# An antibody Fv against a bacterial immunity protein

The starting design was an antibody Fv docked against an arginine-rich face of a bacterial immunity protein, or possibly one domain of it. All structures and binding outcomes here came from a prediction model, and none was measured in an assay.

Target sequence: MIDYNEMVKNESMEDVILFLVARRESGLIYPAIDRFFYRHNGPDKYESCNIMILRETHRLLNEEKIMCGGEKGGLYMKGPKWIEPDFMSEGKYEID

Starting design: VH: QVQLQESGPGLVKPSQTLSLTCTVSAYSIDIDDDWNWIRQHPGKGLEWIGYISSDGTTTYNPSLKSRVTISRDTSKNQFSLKLSSVTAADTAVYYCARDDDLLFEISWGQGTTLTVSS VL: DIQMTQSPSSLSASVGDRVTITCRASQNVTEWAAWYQQKPGKVPKPLIYSASYLGSGVPSRFSGSGSGTDFTLTISSLQPEDVATYFCHQQFGATYTFGAGTKLELK

The two are predicted to dock like this:
Amino acid sequence: MIDYNEMVKNESMEDVILFLVARRESGLIYPAIDRFFYRHNGPDKYESCNIMILRETHRLLNEEKIMCGGEKGGLYMKGPKWIEPDFMSEGKYEID
Amino acid sequence: QVQLQESGPGLVKPSQTLSLTCTVSAYSIDIDDDWNWIRQHPGKGLEWIGYISSDGTTTYNPSLKSRVTISRDTSKNQFSLKLSSVTAADTAVYYCARDDDLLFEISWGQGTTLTVSS
Amino acid sequence: DIQMTQSPSSLSASVGDRVTITCRASQNVTEWAAWYQQKPGKVPKPLIYSASYLGSGVPSRFSGSGSGTDFTLTISSLQPEDVATYFCHQQFGATYTFGAGTKLELK
Repeated sequence: MIDYNEMVKNESMEDVILFLVARRESGLIYPAIDRFFYRHNGPDKYESCNIMILRETHRLLNEEKIMCGGEKGGLYMKGPKWIEPDFMSEGKYEID
Repeated sequence: QVQLQESGPGLVKPSQTLSLTCTVSAYSIDIDDDWNWIRQHPGKGLEWIGYISSDGTTTYNPSLKSRVTISRDTSKNQFSLKLSSVTAADTAVYYCARDDDLLFEISWGQGTTLTVSS
Repeated sequence: DIQMTQSPSSLSASVGDRVTITCRASQNVTEWAAWYQQKPGKVPKPLIYSASYLGSGVPSRFSGSGSGTDFTLTISSLQPEDVATYFCHQQFGATYTFGAGTKLELK
């Protein structure tokens, strides 16, 4: 099991986004990232997070840590400068 | 690619408990996502029954909650539906389904027809 | 719980017609509504995610729009293979709710 609630609580938004784009080789639409934070950050916190999620994804695109891809260019994927967050290599949130 | 397969008795008598099992292959049900039961009455729309999430937490349709239990056996990579006190109104095609949170996509099993009849 | 009210319940249209189907959520679901196509004897197939994102392999004559509580699926020029039942679904809440469906038939 992956403890997404603890991940969102303890890790930076950047590192969570870097993890998310690595979860599916086919890539993610932006609303999937947005809903992930809503579900694991709670509805009361979501409204203040939404603007930050937009800013972080835009910054990570500009830094080439994530990129747009897919058939119509609407999917977010690993970018050429993507760096695995430490919590992924450590398996920090993989619990029974 | 994830595959889901329903199994169950096909026919159940009124007042009995319906029991269905979904066997999942090519992905473990305890990693993430929600593992759903959805039904469709003859010629009608889709009715969500409930899910069990990867941590074992269950959520049920409020209209069915008093009669529904969803459980899992992670060692067999299976999750199951029990619906008690069935009537003819419970006759439907029953689907198990994965809600892939990151793809915004439901992966459906093939469906199994369950008939409630004397 | 979030209810999805879909209209019309059925409609008939000719090849080449513009078809519009609507769905209303009982509360704000942001842009997180989806549309599914179901042909007889088949499982539902995704068409639209998050109000307006076209699913993989879905023809460009399908489009979605809306935000908040009101959502629309449009087929710009109906084709014979578009005969199906169409369902909306909210992607916002923890519970899973669907519209009652719109059965689309050819004239």

Heavy-chain residues carry the prefix H: and light-chain residues L:, while target residues have none. Numbering is sequential along each chain and follows no antibody scheme.

Aspartates in CDR-H1 and CDR-H3 paired with Arg23, Arg24, Arg35 and Arg39. H:Phe104 lay against Ile29, Pro31, Ala32 and Arg35, and the light chain covered the helical stretch from Pro31 to Tyr38. Each variant was made from the template, meaning the best design at that point, and compared with it.

## The Pro31 patch and the acidic heavy-chain loops

L:p.Tyr53Thr replaced a CDR-L2 ring that rested on Ile29 and Pro31. In this model, the mutation appeared to leave the binder worse at binding the target. The variant could not be placed reliably, but threonine was probably too short to cover that nonpolar patch.

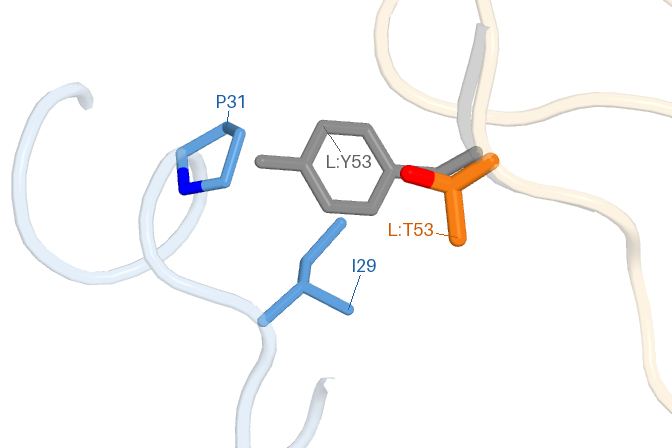
L:p.Tyr53Thr laid onto the earlier design's pose beside Ile29 and Pro31, with the old side chain gray, the new one orange and target residues blue. Dashes in these pictures mark polar contacts in a single prediction; the text follows the consensus of the predictions, so the two can differ.

H:p.Asp101Arg reversed a CDR-H3 charge that formed salt bridges with Arg35 and Arg39, at a position that also had a backbone hydrogen bond with Arg35. The variant was predicted to underperform the template by a wide margin. No dependable pose emerged, and repulsion from the target's arginines was the likely cause.

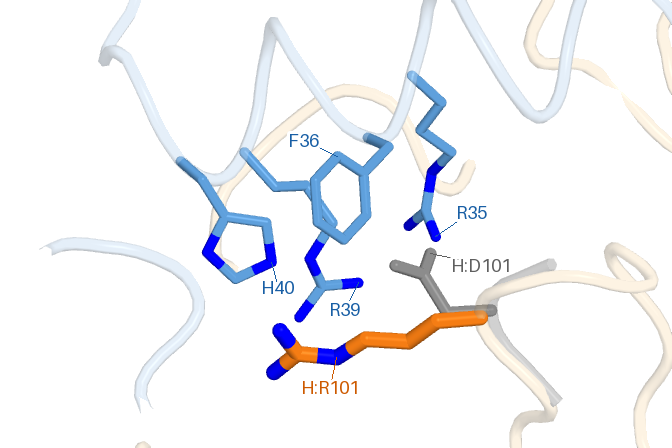
H:p.Asp101Arg with Arg35, Phe36, Arg39 and His40.

H:p.Asp30Lys changed a CDR-H1 residue whose link to the target was a backbone-to-backbone hydrogen bond with Met1. Under this mutation, the interface was predicted to weaken. The pose was uncertain, and a backbone contact did not explain the loss, though added positive charge may have suited this basic face poorly.

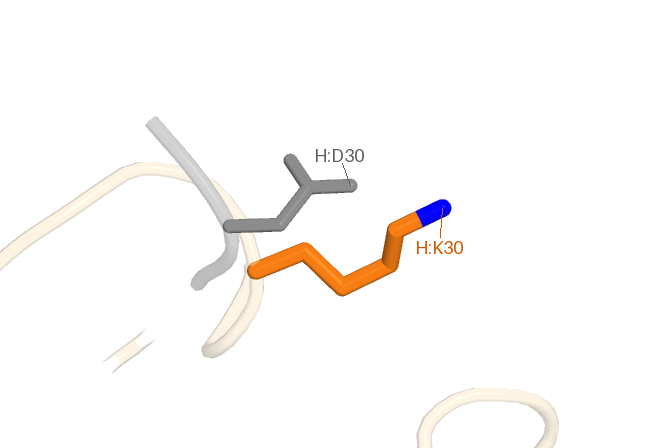
H:p.Asp30Lys, with no target residue near enough to draw.

H:p.Asp32His altered a residue that lay against Tyr4, hydrogen-bonded to it and formed a salt bridge with Arg23. Predicted binding was far worse than the template's. The model settled on no trustworthy arrangement, presumably because a bulkier, mostly neutral histidine could not stand in for the carboxylate.

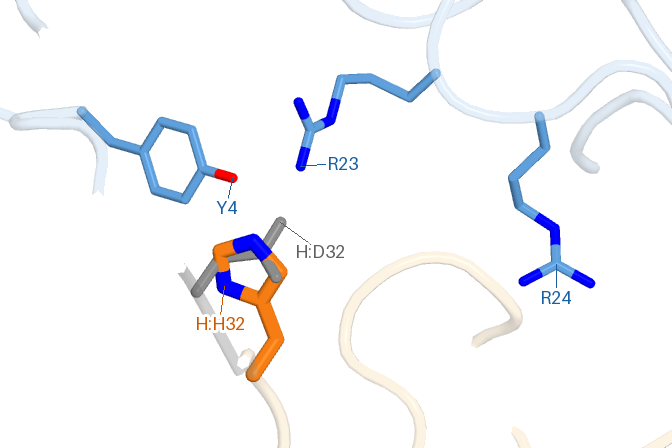
H:p.Asp32His with Tyr4, Arg23 and Arg24.

## Around the Arg35 to Arg39 helix

H:p.Asp101Glu lengthened the acid that paired with Arg35 and Arg39 by one carbon. In this model, the binder appeared better at binding the target, and the variant became the template. H:Glu101 kept the backbone bond with Arg35 and gave up the salt bridges, instead lying against Phe36 and His40 and hydrogen-bonding to the latter. H:Asp32 also gained a salt bridge with Arg24. The longer side chain may simply have fitted the site better.

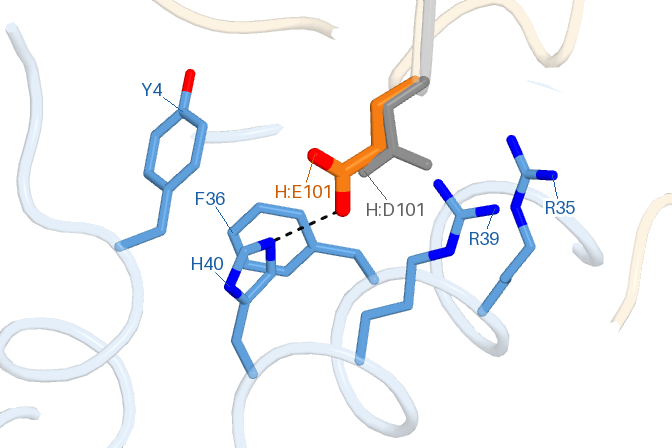
H:p.Asp101Glu with Tyr4, Arg35, Phe36, Arg39 and His40.

L:p.Phe92Leu removed the CDR-L3 ring that sat against Tyr38. The variant was predicted to fall far short of the template. Leucine still reached Tyr38, but H:Glu101 no longer nestled against His40. A flat aromatic face probably suited the tyrosine better and may have helped set the binder's angle.

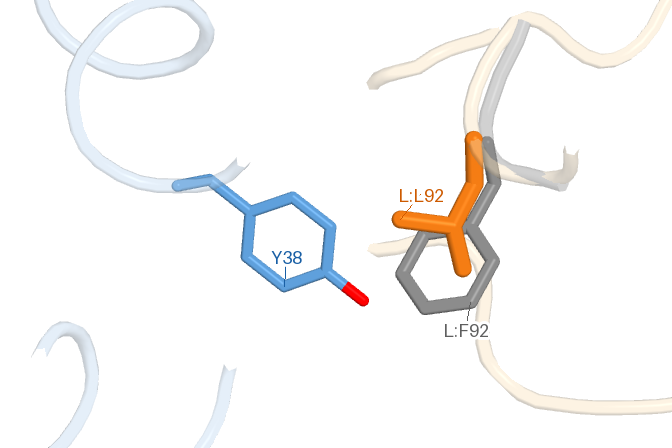
L:p.Phe92Leu with Tyr38.

H:p.Glu101Thr replaced the glutamate that reached Phe36 and His40 and bonded with Arg35 through the backbone. The modelled interface became much weaker. With no reliable pose to inspect, one possibility was that a short side chain branching next to the backbone fitted this spot poorly.

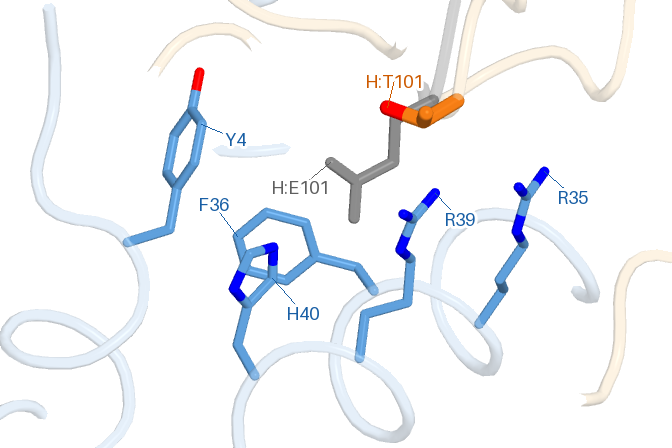
H:p.Glu101Thr with Tyr4, Arg35, Phe36, Arg39 and His40.

## The Leu20 to Ile29 pocket

H:p.Leu102Trp enlarged a CDR-H3 side chain that touched Arg23, Arg24 and Phe36 in the template. Predicted binding was better than the template's, and the mutation was carried forward. The tryptophan lay against Leu20, Arg23, Arg24 and Leu28 and hydrogen-bonded to the Leu20 backbone, while its own backbone paired with that of Ile29. The indole probably filled the pocket more fully while offering a donor that leucine lacks.

CDR-H1 contacts changed too. H:Ile31 traded its hold on Ile2 for a backbone hydrogen bond with Arg23, and H:Asp32 stopped pressing against Tyr4.

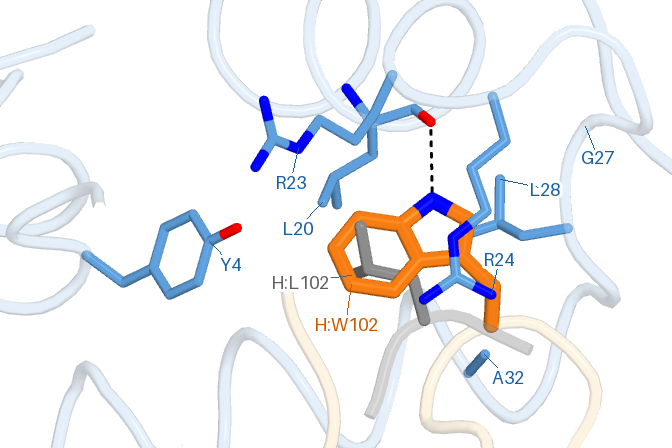
H:p.Leu102Trp with Tyr4, Leu20, Arg23, Arg24, Gly27, Leu28 and Ala32.

## CDR-L3 and CDR-H1 on either flank

L:p.Gly93Thr added a side chain where the CDR-L3 backbone hydrogen-bonded to Arg39. In this model, the binder appeared far worse at binding the target. The threonine only grazed Asn50, and distant hydrogen bonds vanished: H:Tyr27 with Arg24, H:Ile31 with Arg23 and H:Asp32 with Tyr4. The loop may have needed glycine's small size or backbone freedom, with the whole binder shifting without it.

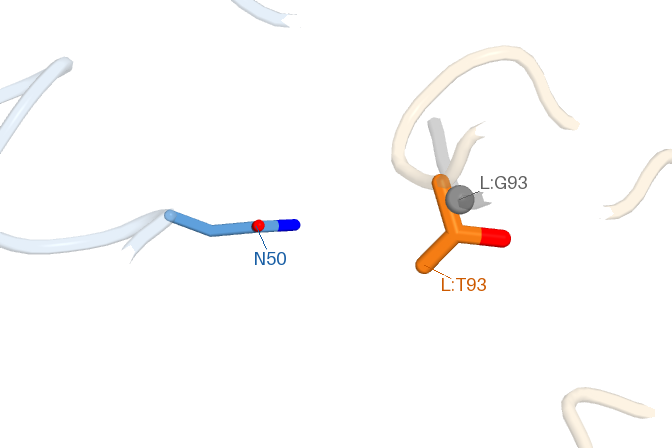
L:p.Gly93Thr with Asn50, the earlier binder laid onto the new pose.

H:p.Asp33Tyr replaced a CDR-H1 acid that formed a salt bridge with Arg24. The variant was predicted to underperform the template badly. Tyrosine made only glancing contact with Arg24, and the same hydrogen bonds from H:Tyr27, H:Ile31 and H:Asp32 were lost. Swapping a compact charge for a large ring probably unseated the loop.

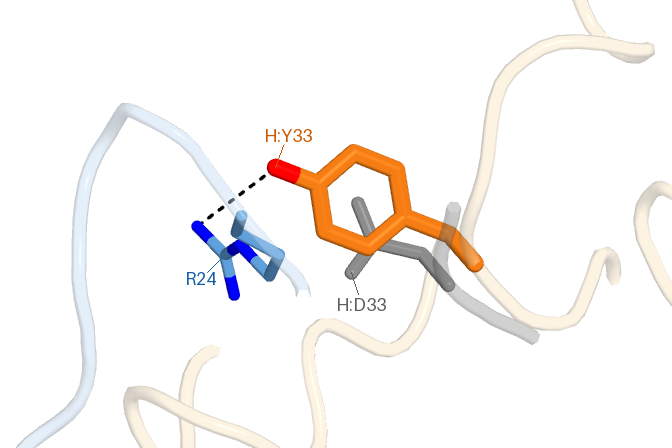
H:p.Asp33Tyr with Arg24, the earlier binder laid onto the new pose.

H:p.Ile31Ser changed the residue whose backbone bonded with Arg23. The interface was predicted to become much weaker, and the complex could not be modelled with confidence. Serine has the same backbone, so the contact did not account for this. The isoleucine side chain may have supported the shape of CDR-H1.

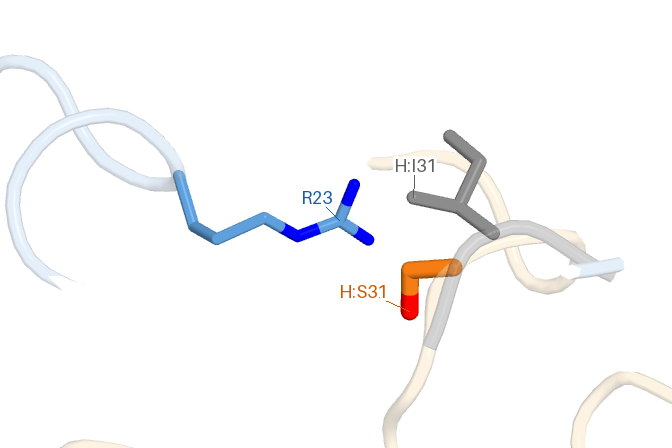
H:p.Ile31Ser with Arg23.

L:p.Phe92Ala cut the ring beside Tyr38 down to a methyl group. Computed binding was worse than the template's. Alanine scarcely reached Tyr38, and H:Asp32 lost its hydrogen bond to Tyr4, although H:Asp99 gained a salt bridge with Arg35. Together with the leucine variant, this suggested a preference for an aromatic ring here.

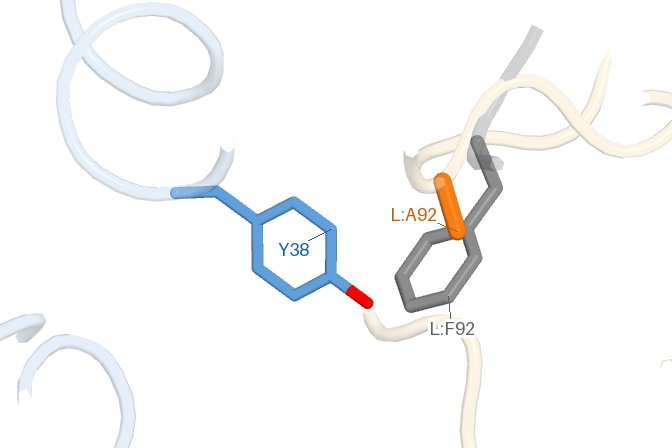
L:p.Phe92Ala with Tyr38.

## CDR-H3 beside the tryptophan

H:p.Glu101Leu removed the charge from a residue that, in the current template, formed a salt bridge with Arg39. In this model, the binder appeared better at binding the target, and the variant became the template. Leucine only brushed Ala32, Arg35 and Arg39, so its contacts did not explain the gain. An acid was evidently dispensable once H:Trp102 was present. Leucine may have been cheaper to bury than glutamate, while avoiding arginine's positive charge and threonine's branching near the backbone.

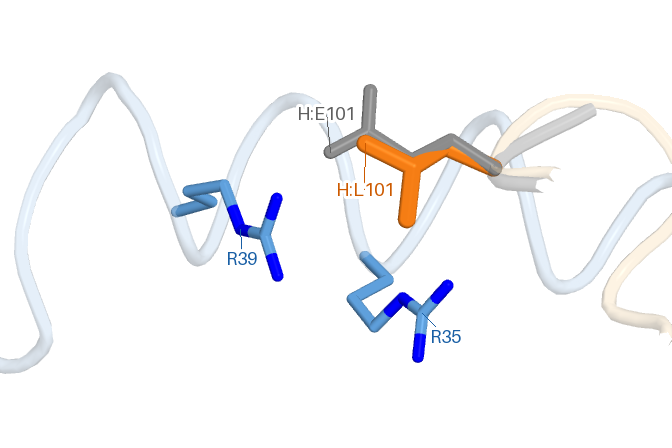
H:p.Glu101Leu with Arg35 and Arg39.

H:p.Leu103His put a polar ring where leucine lightly touched Ser26, Gly27, Ile29 and Leu75. The variant was predicted to underperform the template. Histidine did form hydrogen bonds to Ser26 and the Gly27 backbone, but these perhaps failed to repay the cost of taking a polar group out of water.

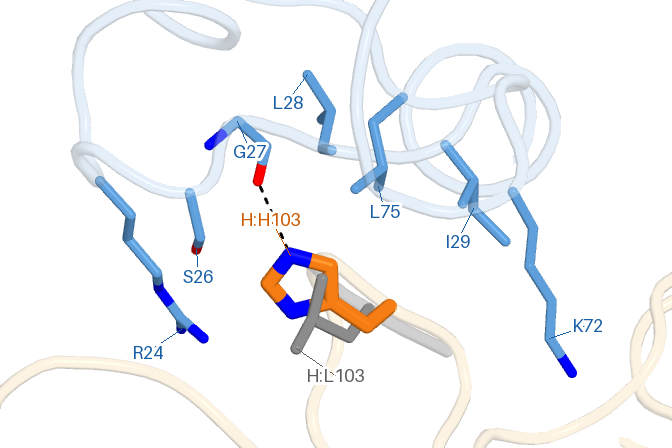
H:p.Leu103His with Arg24, Ser26, Gly27, Leu28, Ile29, Lys72 and Leu75.

## The Tyr38 edge and the central pocket

L:p.Ala94Phe placed a ring at a CDR-L3 position that had no consistent contact with the target. The interface was predicted to become stronger, and the mutation joined the template. The phenylalanine settled against Tyr38 and Arg39. L:Tyr96 gained a hydrogen bond to Arg39, the L:Gly93 backbone regained its own, and H:Asp32 again lay against Tyr4. The ring probably covered unused surface and steadied Arg39 for its partners.

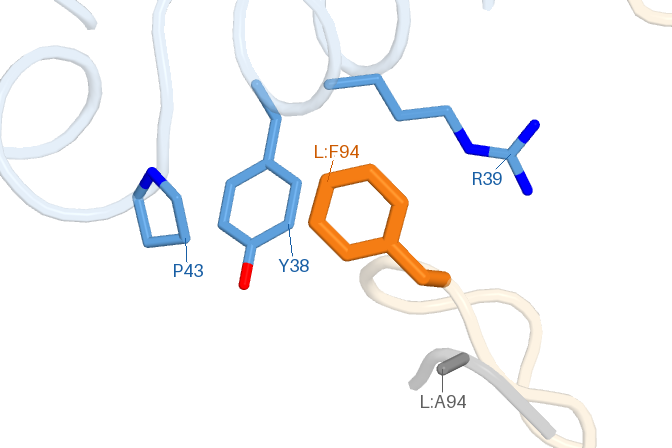
L:p.Ala94Phe with Tyr38, Arg39 and Pro43.

H:p.Trp102Leu restored the original residue in place of the tryptophan that touched Leu20, Arg23, Arg24 and Leu28 and bonded to the backbones of Leu20 and Ile29. Predicted binding was far worse than the template's. Leucine reached only Arg23 and Arg24 and made neither hydrogen bond. L:Tyr96 also let go of Arg39, though L:Tyr53 picked up contact with Ile29. The reversal supported the idea that the indole anchored CDR-H3.

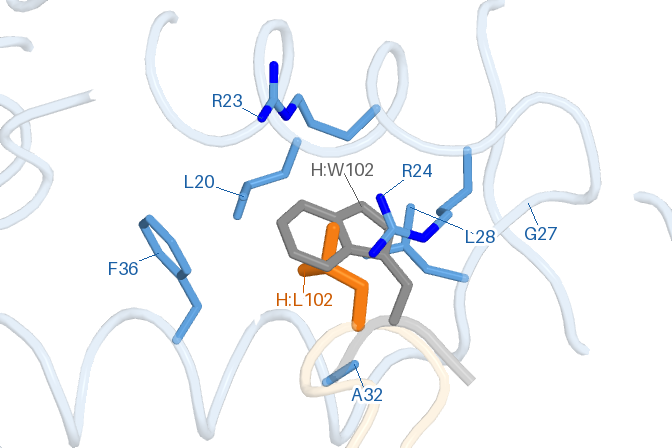
H:p.Trp102Leu with Leu20, Arg23, Arg24, Gly27, Leu28, Ala32 and Phe36.

## What this target wants from a binder

The best design overall carried H:p.Asp101Leu/H:p.Leu102Trp/L:p.Ala94Phe. It was predicted to bind far better than the starting design, and its interface was modelled with confidence.

Final design: VH: QVQLQESGPGLVKPSQTLSLTCTVSAYSIDIDDDWNWIRQHPGKGLEWIGYISSDGTTTYNPSLKSRVTISRDTSKNQFSLKLSSVTAADTAVYYCARDDLWLFEISWGQGTTLTVSS VL: DIQMTQSPSSLSASVGDRVTITCRASQNVTEWAAWYQQKPGKVPKPLIYSASYLGSGVPSRFSGSGSGTDFTLTISSLQPEDVATYFCHQQFGFTYTFGAGTKLELK

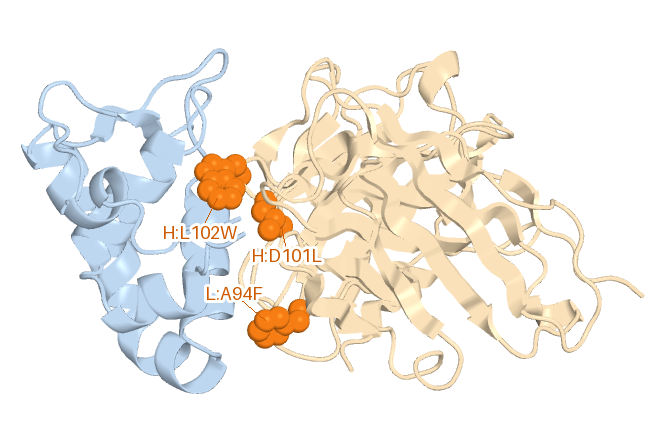
The whole final complex, with the target pale blue, the binder pale orange and the side chains that differ from the start as orange spheres.

The predictions favored a central aromatic anchor, with H:Trp102 filling the pocket formed by Leu20, Arg23, Arg24 and Leu28. Leucine was the preferred residue tried on either side of it, at H:101 and H:103. Rings were also favored along the helix, with L:Phe92 and L:Phe94 at Tyr38 and L:Tyr53 at Pro31. H:Phe104 and L:Trp32 covered the stretch around Arg35, though neither was varied.

Around that core, the predictions favored compact acids at H:32 and H:33, facing Arg23 and Arg24. H:Asp100, H:Asp99 and H:Asp34, all untested, paired with Arg24, Arg35 and Arg39 respectively. Keeping L:Gly93 and H:Ile31 was also favored, probably for loop shape.

The model disfavored adding positive charge near this basic face, shrinking the contacting rings, and putting threonine at H:101 or histidine at H:103. Polar contacts alone were a poor guide, since predicted binding rose when H:101 gave up a salt bridge and fell when H:103 gained hydrogen bonds.